# Fitting a nanobody to a DUF6916 family protein

A valine lies at the heart of this site, on a strand where a nanobody's binding loops converge. It belongs to the target, a DUF6916 family protein from Paenibacillus barengoltzii, possibly represented here by just one domain. Every structure and binding verdict below comes from computer prediction, with nothing measured.

Target sequence: MSKQWGYTTAREWIGDSVLVHPEGEEALSLRLVKVIDKGAAGPYEQFSLLFSGAVDRFLRQGLYRVEHPSVGSALWMLVPVGQDEDGYVYEAAFSISKTAESSKREEKRV

Starting nanobody: QVQLQESGGGLVQPGGSLRLSCAASGTTYRNFPMGWYRQAPGKERELVASIDFLGSTDYAESVEGRFTISRDNVKNTLYLQMNSLKPEDTAMYYCRDEILDSWGQGTQVTVSS

Modelled complex:
């Protein structure tokens, strides 16, 4: 089953967590704290997900297998970009082909 | 909803110095990658200097050795120290939060005798 998703769907996940599986380490839960619209590039929507991790686990920049019910299992580039009150903050950046969801993005500001 | 406000621009003679400031408010994040960009008349906006989460810096070739980017996490302020200014440095200067993709309004730097 294809697990298609994009910017609009990802915003519904704020507060949810993804499970990250670093090679040779215990799994780490990252909580989605923000979805950032980076605009459109032709047929592609561009956006970033910001995840809050933990103070006692640091993930270096790299490609990690992640799991989430709406995504399934995928490989994501995670980049440590800062800190919040709960720990390190990671960015995952996406450029995804526009879908039926993309028409709703044109009214995305609330 | 980060808000970025630049200051410190002005008119200066060649060889002079200025320090630009960029105050950030409305965010609880710390140490996000930040950058200074500039746009001269008739040109596209270009990256001048950047600083990442760990404090590593990078500079455009045209300003390396003359400009220094830094930040003060207590004041939540980004700086650009500009020394040995040249007429070619004349531009509107903008700060940017690279993660939140937010821009300030800009501050004008004019280097002229």
């Amino acid at each position: 089953m294809s697990k298609q998703w994009g910017y609009t769907t990802a915003r519904e996940w704020i507060g949810d967590s993804v499970l990250v599986h670093p090679e040779g380490e215990e799994a780490l839960s990252l909580r989605l704290v923000k979805v950032i619209d980076k605009g459109a590039a032709g047929p592609y929507e561009q956006f970033s997900l910001l995840f809050s991790g933990a103070v006692d686990r640091f993930l270096r920049q790299g490609l990690y297998r992640v799991e989430h019910p709406s995504v399934g299992s995928a490989l994501w580039m995670l980049v440590p970009v800062g800190q919040d009150e709960d720990g390190y903050v990671y960015e995952a950046a996406f450029s995804i082909s526009k879908t039926a969801e993309s028409s709703k993005r044109e009214e995305k500001r609330v | 909803q980060v808000q970025l406000q630049e200051s410190g621009g002005g008119l200066v003679q060649p060889g002079g110095s200025l320090r630009l400031s960029c105050a950030a408010s409305g965010t609880t994040y710390r140490n996000f990658p930040m950058g200074w960009y500039r746009q001269a008349p008739g040109k596209e906006r270009e990256l001048v200097a950047s600083i990442d989460f760990l404090g590593s810096t990078d500079y455009a070739e045209s300003v390396e050795g003359r400009f220094t980017i830094s930040r003060d996490n207590v004041k939540n302020t980004l700086y650009l120290q500009m020394n040995s200014l040249k007429p070619e440095d004349t531009a509107m200067y903008y700060c940017r939060d690279e993660i939140l993709d937010s821009w300030g309004q800009g501050t004008q730097v004019t280097v002229s005798s």

Numbering runs sequentially along each chain, without an antibody scheme. That valine is the target's Val81, and the nanobody meets it with Phe32 and Pro33 from CDR1, Phe53 from CDR2 and Ile99 from CDR3. Each mutation changes the nanobody and is judged against the baseline, the best design up to that point.

## Phe32Tyr

Adding a hydroxyl to this CDR1 ring makes a poorer predicted binder. Phe32 rests against the target's Leu50, Val81, Gly82 and Val89. Tyrosine keeps Gly82 and Val89 and hydrogen-bonds to the target's Asp84, but leaves Leu50 and Val81.

Its neighbours adjust too: the nanobody's Thr28 gains a hydrogen bond to target Glu85, Tyr29 leaves target Val89, and a backbone bond from Asn31 replaces the earlier bonds from Arg30 and Asn31 to target Gln83. The new polar contacts probably cannot repay the lost hydrophobic packing, and Phe32 stays.

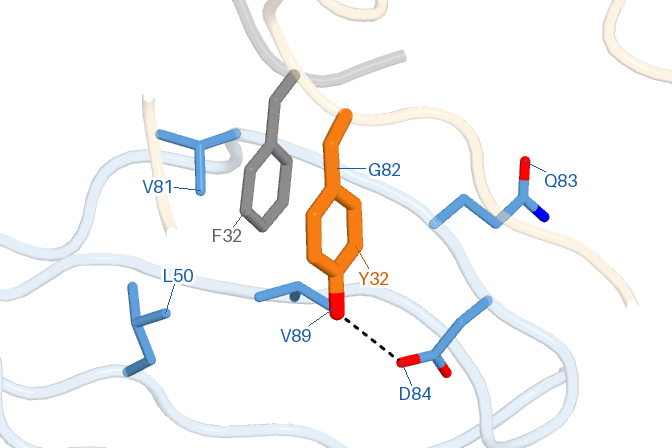
Phe32Tyr beside target Leu50, Val81, Asp84 and Val89, with the old side chain gray, the new one orange and target residues blue. In every panel, a dashed line is a polar contact in that particular model; the text follows the consensus of the predictions, so the two can differ.

## Leu100Tyr

Predicted binding is far poorer with Leu100Tyr. In CDR3, leucine leans on the target's Lys34, whose long hydrocarbon stem can suit a nonpolar partner. The mutant has no reliable placement on the target, perhaps because a rigid ring is too bulky here.

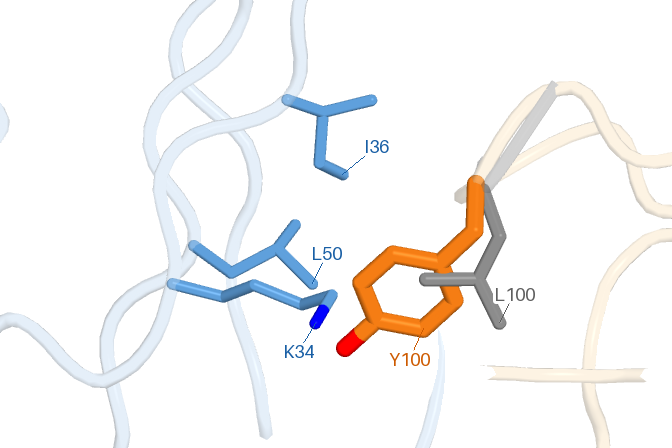
Leu100Tyr, overlaid on the earlier pose, near target Lys34, Ile36 and Leu50.

## Tyr29Leu

This mutant is a much poorer predicted binder. Tyr29 in CDR1 lies against the target's Asp84 and Val89, and with leucine the docking becomes uncertain. A broad ring with a polar tip may suit this mixed surface better than a short, greasy branch.

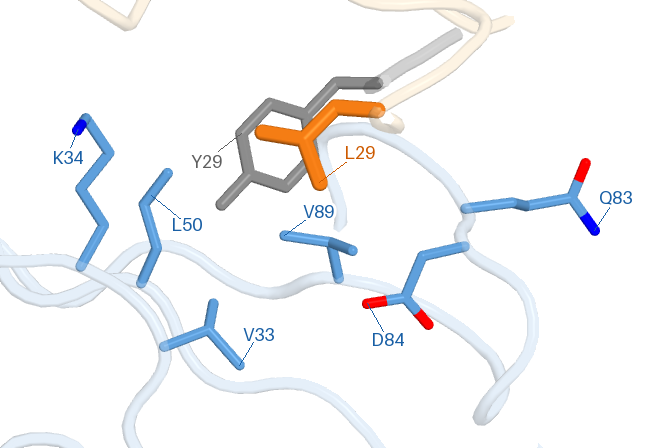
Tyr29Leu with target Gln83, Asp84 and Val89.

## Phe53Gln

Glutamine at this CDR2 position leaves a far poorer predicted binder. Phe53 nestles among the target's Phe58, Pro80, Val81, Gly82, Gln83 and Tyr88, while the mutant finds no dependable fit. A flexible amide is probably a weak substitute for a flat ring on this largely nonpolar patch.

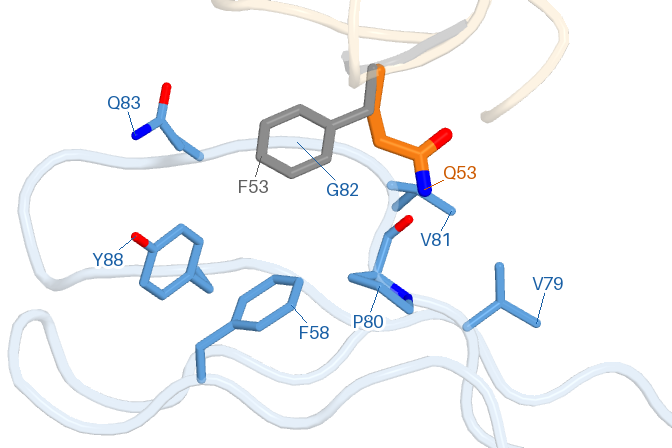
Phe53Gln, overlaid on the earlier pose, among target Phe58, Pro80, Val81 and Tyr88.

## Leu54Asn

The Leu54Asn mutant is a better predicted binder. Neither side chain keeps a consistent hold on the target, so contacts do not explain the gain. Asparagine may suit a solvent-facing spot in CDR2, or favor a turn that positions the neighbouring Phe53. Asn54 joins the baseline.

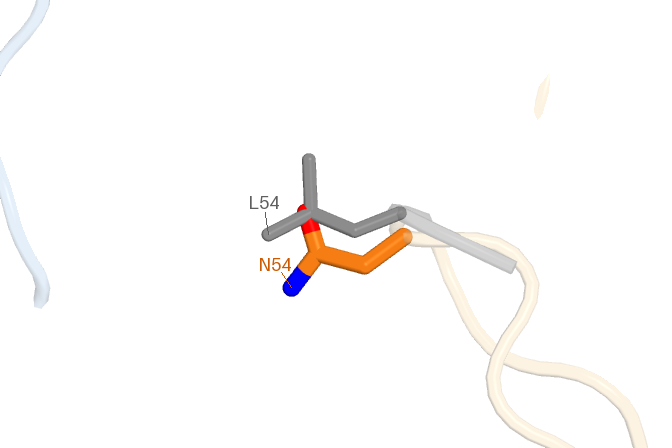
Leu54Asn, with no target residue near enough to draw.

## Tyr29His

With histidine at 29, the nanobody is a far poorer predicted binder. Tyrosine's packing on target Asp84 and Val89 gives way to an uncertain complex. Histidine is aromatic but, like leucine, shorter than tyrosine, which suggests that reach matters here.

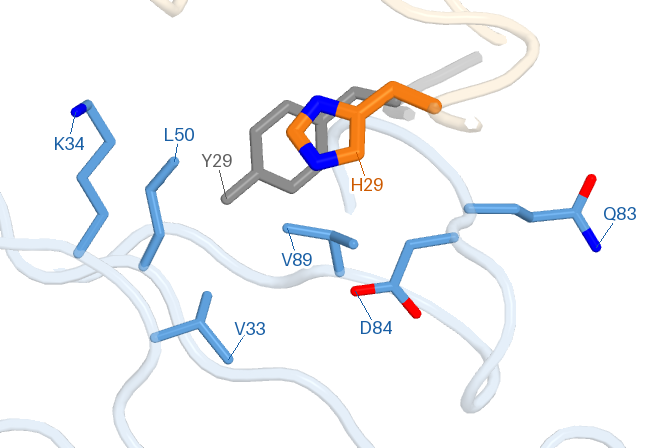
Tyr29His near target Gln83, Asp84 and Val89.

## Phe53Tyr

Predicted binding drops sharply with Phe53Tyr. The baseline ring touches target Phe58, Pro80, Val81, Gly82 and Tyr88, but the mutant cannot be docked convincingly. Since only a hydroxyl is added, the patch may lack either room or a hydrogen-bonding partner for it.

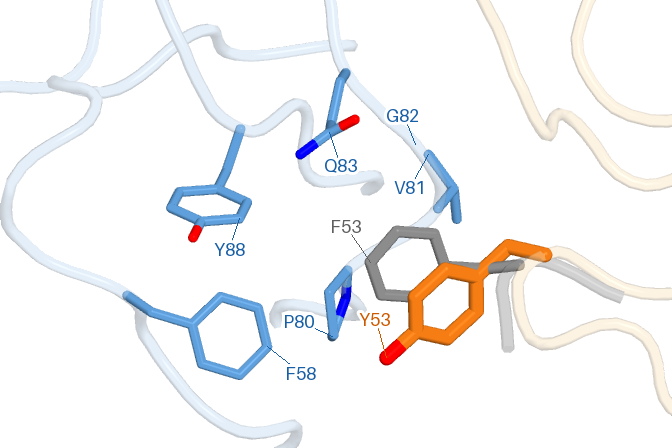
Phe53Tyr among target Phe58, Pro80, Gly82 and Tyr88.

## Phe53Ile

Isoleucine here gives a much poorer predicted binder. No trustworthy arrangement replaces the ring's contacts with the patch around target Pro80 and Tyr88. Hydrophobicity alone seems insufficient: a compact, branched side chain probably cannot lie across target Gly82 as a flat ring can.

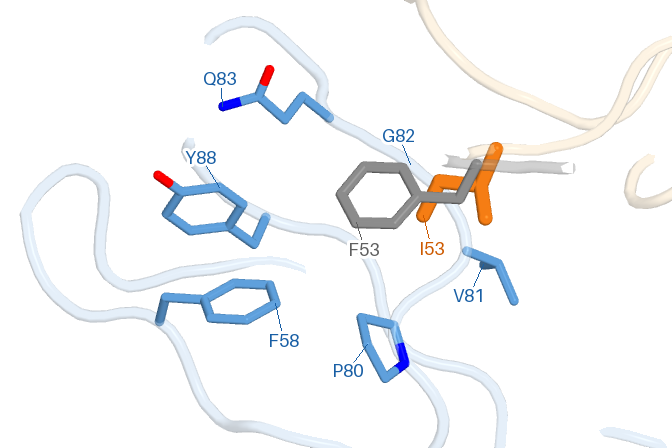
Phe53Ile beside target Pro80, Val81, Gly82 and Tyr88.

## Ile99Leu

Swapping this CDR3 residue for its isomer yields a far poorer predicted binder. Ile99 presses against target Leu50 and Val81, and its backbone hydrogen-bonds to target Lys38. With leucine, the model settles on no clear binding mode. Isoleucine branches closer to the backbone, which may both fit this surface and steady the chain for that bond.

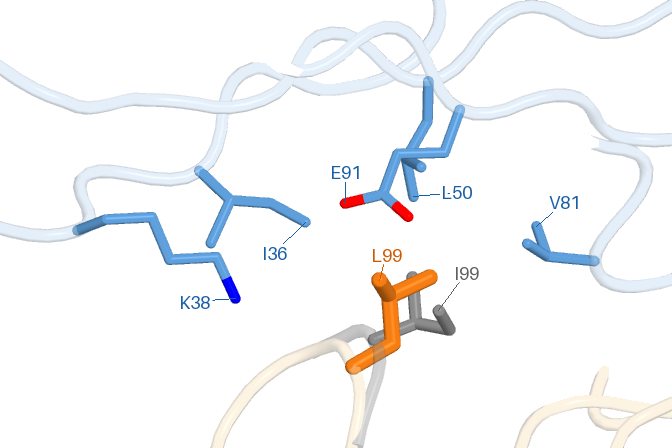
Ile99Leu with target Lys38, Leu50 and Val81.

## Arg30Gln

Arg30Gln, in CDR1, is a much poorer predicted binder. Arginine's backbone hydrogen-bonds to the backbone of target Gln83, whereas the mutant's position on the target is unresolved. Glutamine has the same backbone groups, so that contact does not account for the drop.

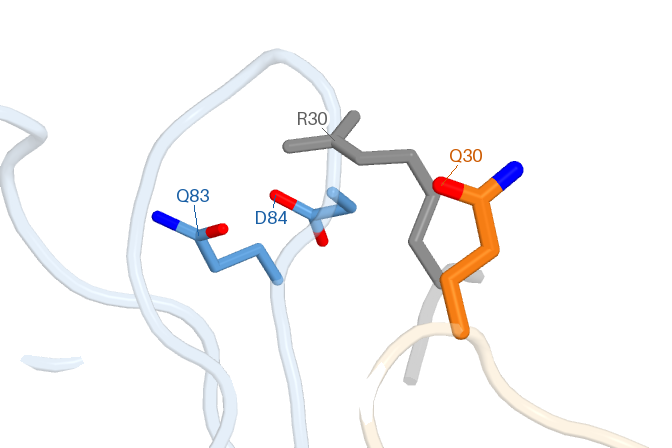
Arg30Gln near target Gln83 and Asp84.

## Asn31Gly

Removing this CDR1 side chain produces a better predicted binder. Asn31 hydrogen-bonds to target Gln83, while glycine only grazes target Val81 and Gly82. The bond appears dispensable, and glycine's small size and backbone freedom may let the loop settle more comfortably against the strand. The baseline now carries Gly31 and Asn54.

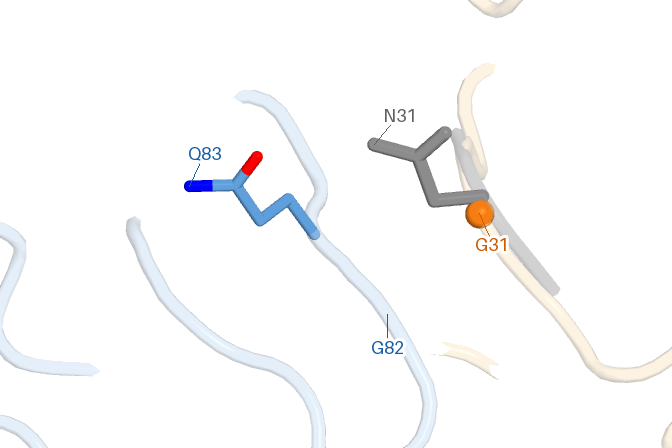
Asn31Gly beside target Gly82 and Gln83.

## Pro33Asp

The result of Pro33Asp is a far poorer predicted binder. Proline sits on target Val81, and the aspartate mutant has no convincing docked position. The change probably costs twice, putting a charge against a nonpolar side chain and removing a ring that stiffens CDR1.

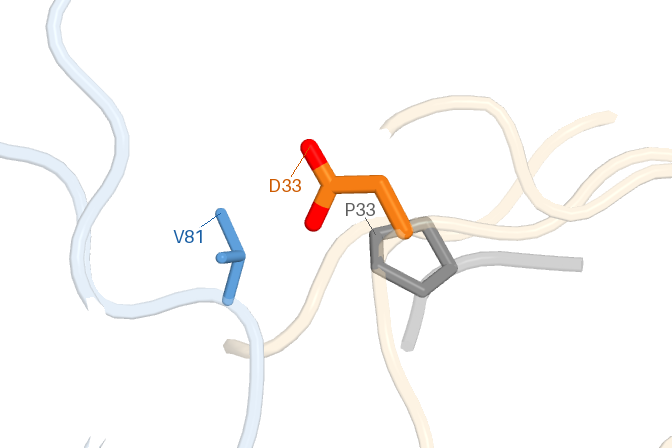
Pro33Asp next to target Val81.

## Arg30Glu

Reversing the charge at 30 makes predicted binding much poorer. The baseline's backbone link to target Gln83 gives way to an ill-defined complex. Glutamate might be repelled by the target's Asp84 and Glu85, but neutral glutamine also fares badly, so losing arginine is the likelier common cause.

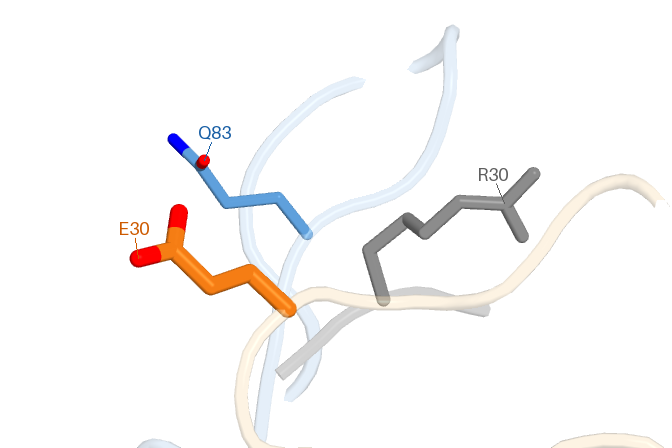
Arg30Glu beside target Gln83.

## Phe53Asn

Asparagine at 53 makes for a far poorer predicted binder. In this baseline, phenylalanine covers target Pro80 through Gln83, along with Tyr88, and the mutant cannot be placed with any certainty. Taken with glutamine, tyrosine and isoleucine, this points to a need for a flat, wholly nonpolar ring.

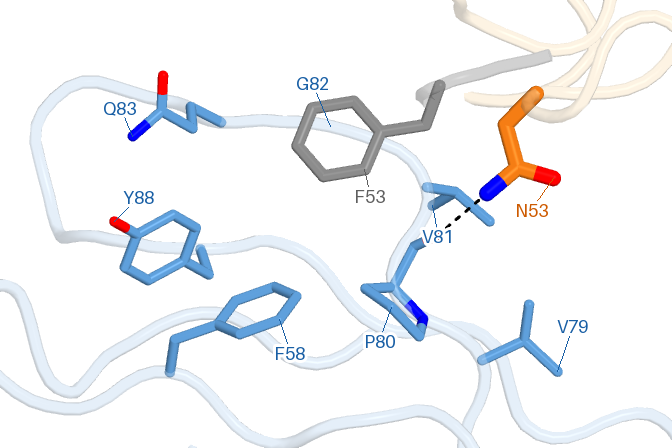
Phe53Asn, with target Pro80, Val81, Gln83 and Tyr88.

## Arg30Ser

A much poorer predicted binder comes from Arg30Ser. Arginine's backbone bond to target Gln83 is lost, and serine makes no lasting contact. All three replacements remove a positive charge, so arginine may offer long-range attraction to the acidic stretch nearby, or help shape CDR1. The contacts cannot settle which.

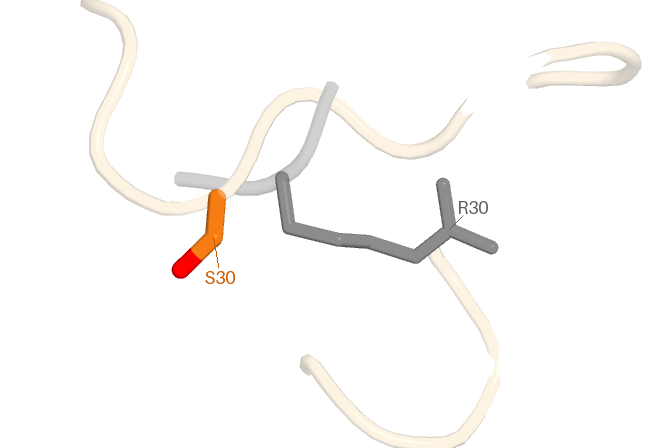
Arg30Ser, with the old binder overlaid on the new pose and no target residue near enough to draw.

## Gly31Ser

Serine at 31 is a far poorer choice than glycine for predicted binding. Both merely brush target Val81 and Gly82, but over in CDR3, the nanobody's Glu98 loses its backbone hydrogen bond to target Lys38. Since glycine also outperforms asparagine, a side chain here may strain the loop or nudge the whole nanobody. Gly31 stays.

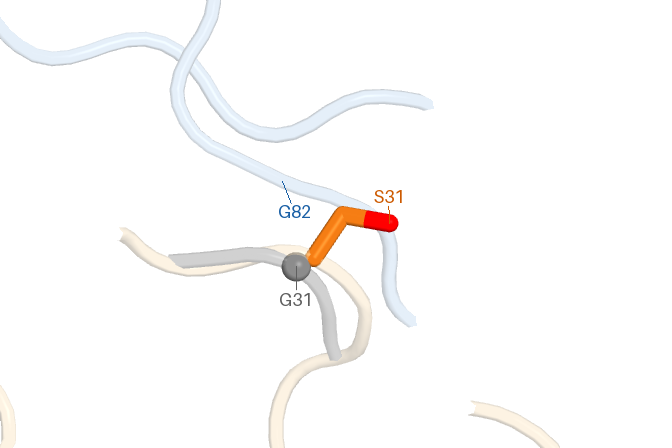
Gly31Ser next to target Gly82.

## The resulting design

The best design combines Leu54Asn and Asn31Gly. It is a far better predicted binder than the starting nanobody, though its modelled interface is only moderately certain.

Final nanobody: QVQLQESGGGLVQPGGSLRLSCAASGTTYRGFPMGWYRQAPGKERELVASIDFNGSTDYAESVEGRFTISRDNVKNTLYLQMNSLKPEDTAMYYCRDEILDSWGQGTQVTVSS

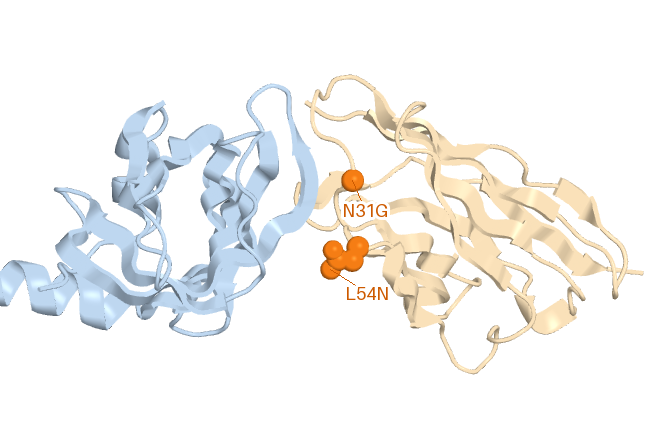
The whole final complex, with the target pale blue, the nanobody pale orange and the changed positions as orange spheres.

## What this target wants

The predictions favor closely fitted nonpolar side chains around the target's Val81: phenylalanine at nanobody positions 32 and 53, proline at 33 and isoleucine at 99. At the edges, they favor a long aromatic Tyr29 against target Asp84 and Val89, and an aliphatic Leu100 against target Lys34.

Backbone hydrogen bonds complete the modelled interface, from the nanobody's Arg30 to target Gln83 and from its Glu98 and Ile99 to target Lys38. Position 30 does best with arginine, 31 with no side chain, and 54 with asparagine over leucine.

The predictions argue against polar groups at 32, 33 or 53, shorter side chains at 29 or 30, and a bulky ring at 100. Even an added hydroxyl or a shifted branch can weaken predicted binding at this site.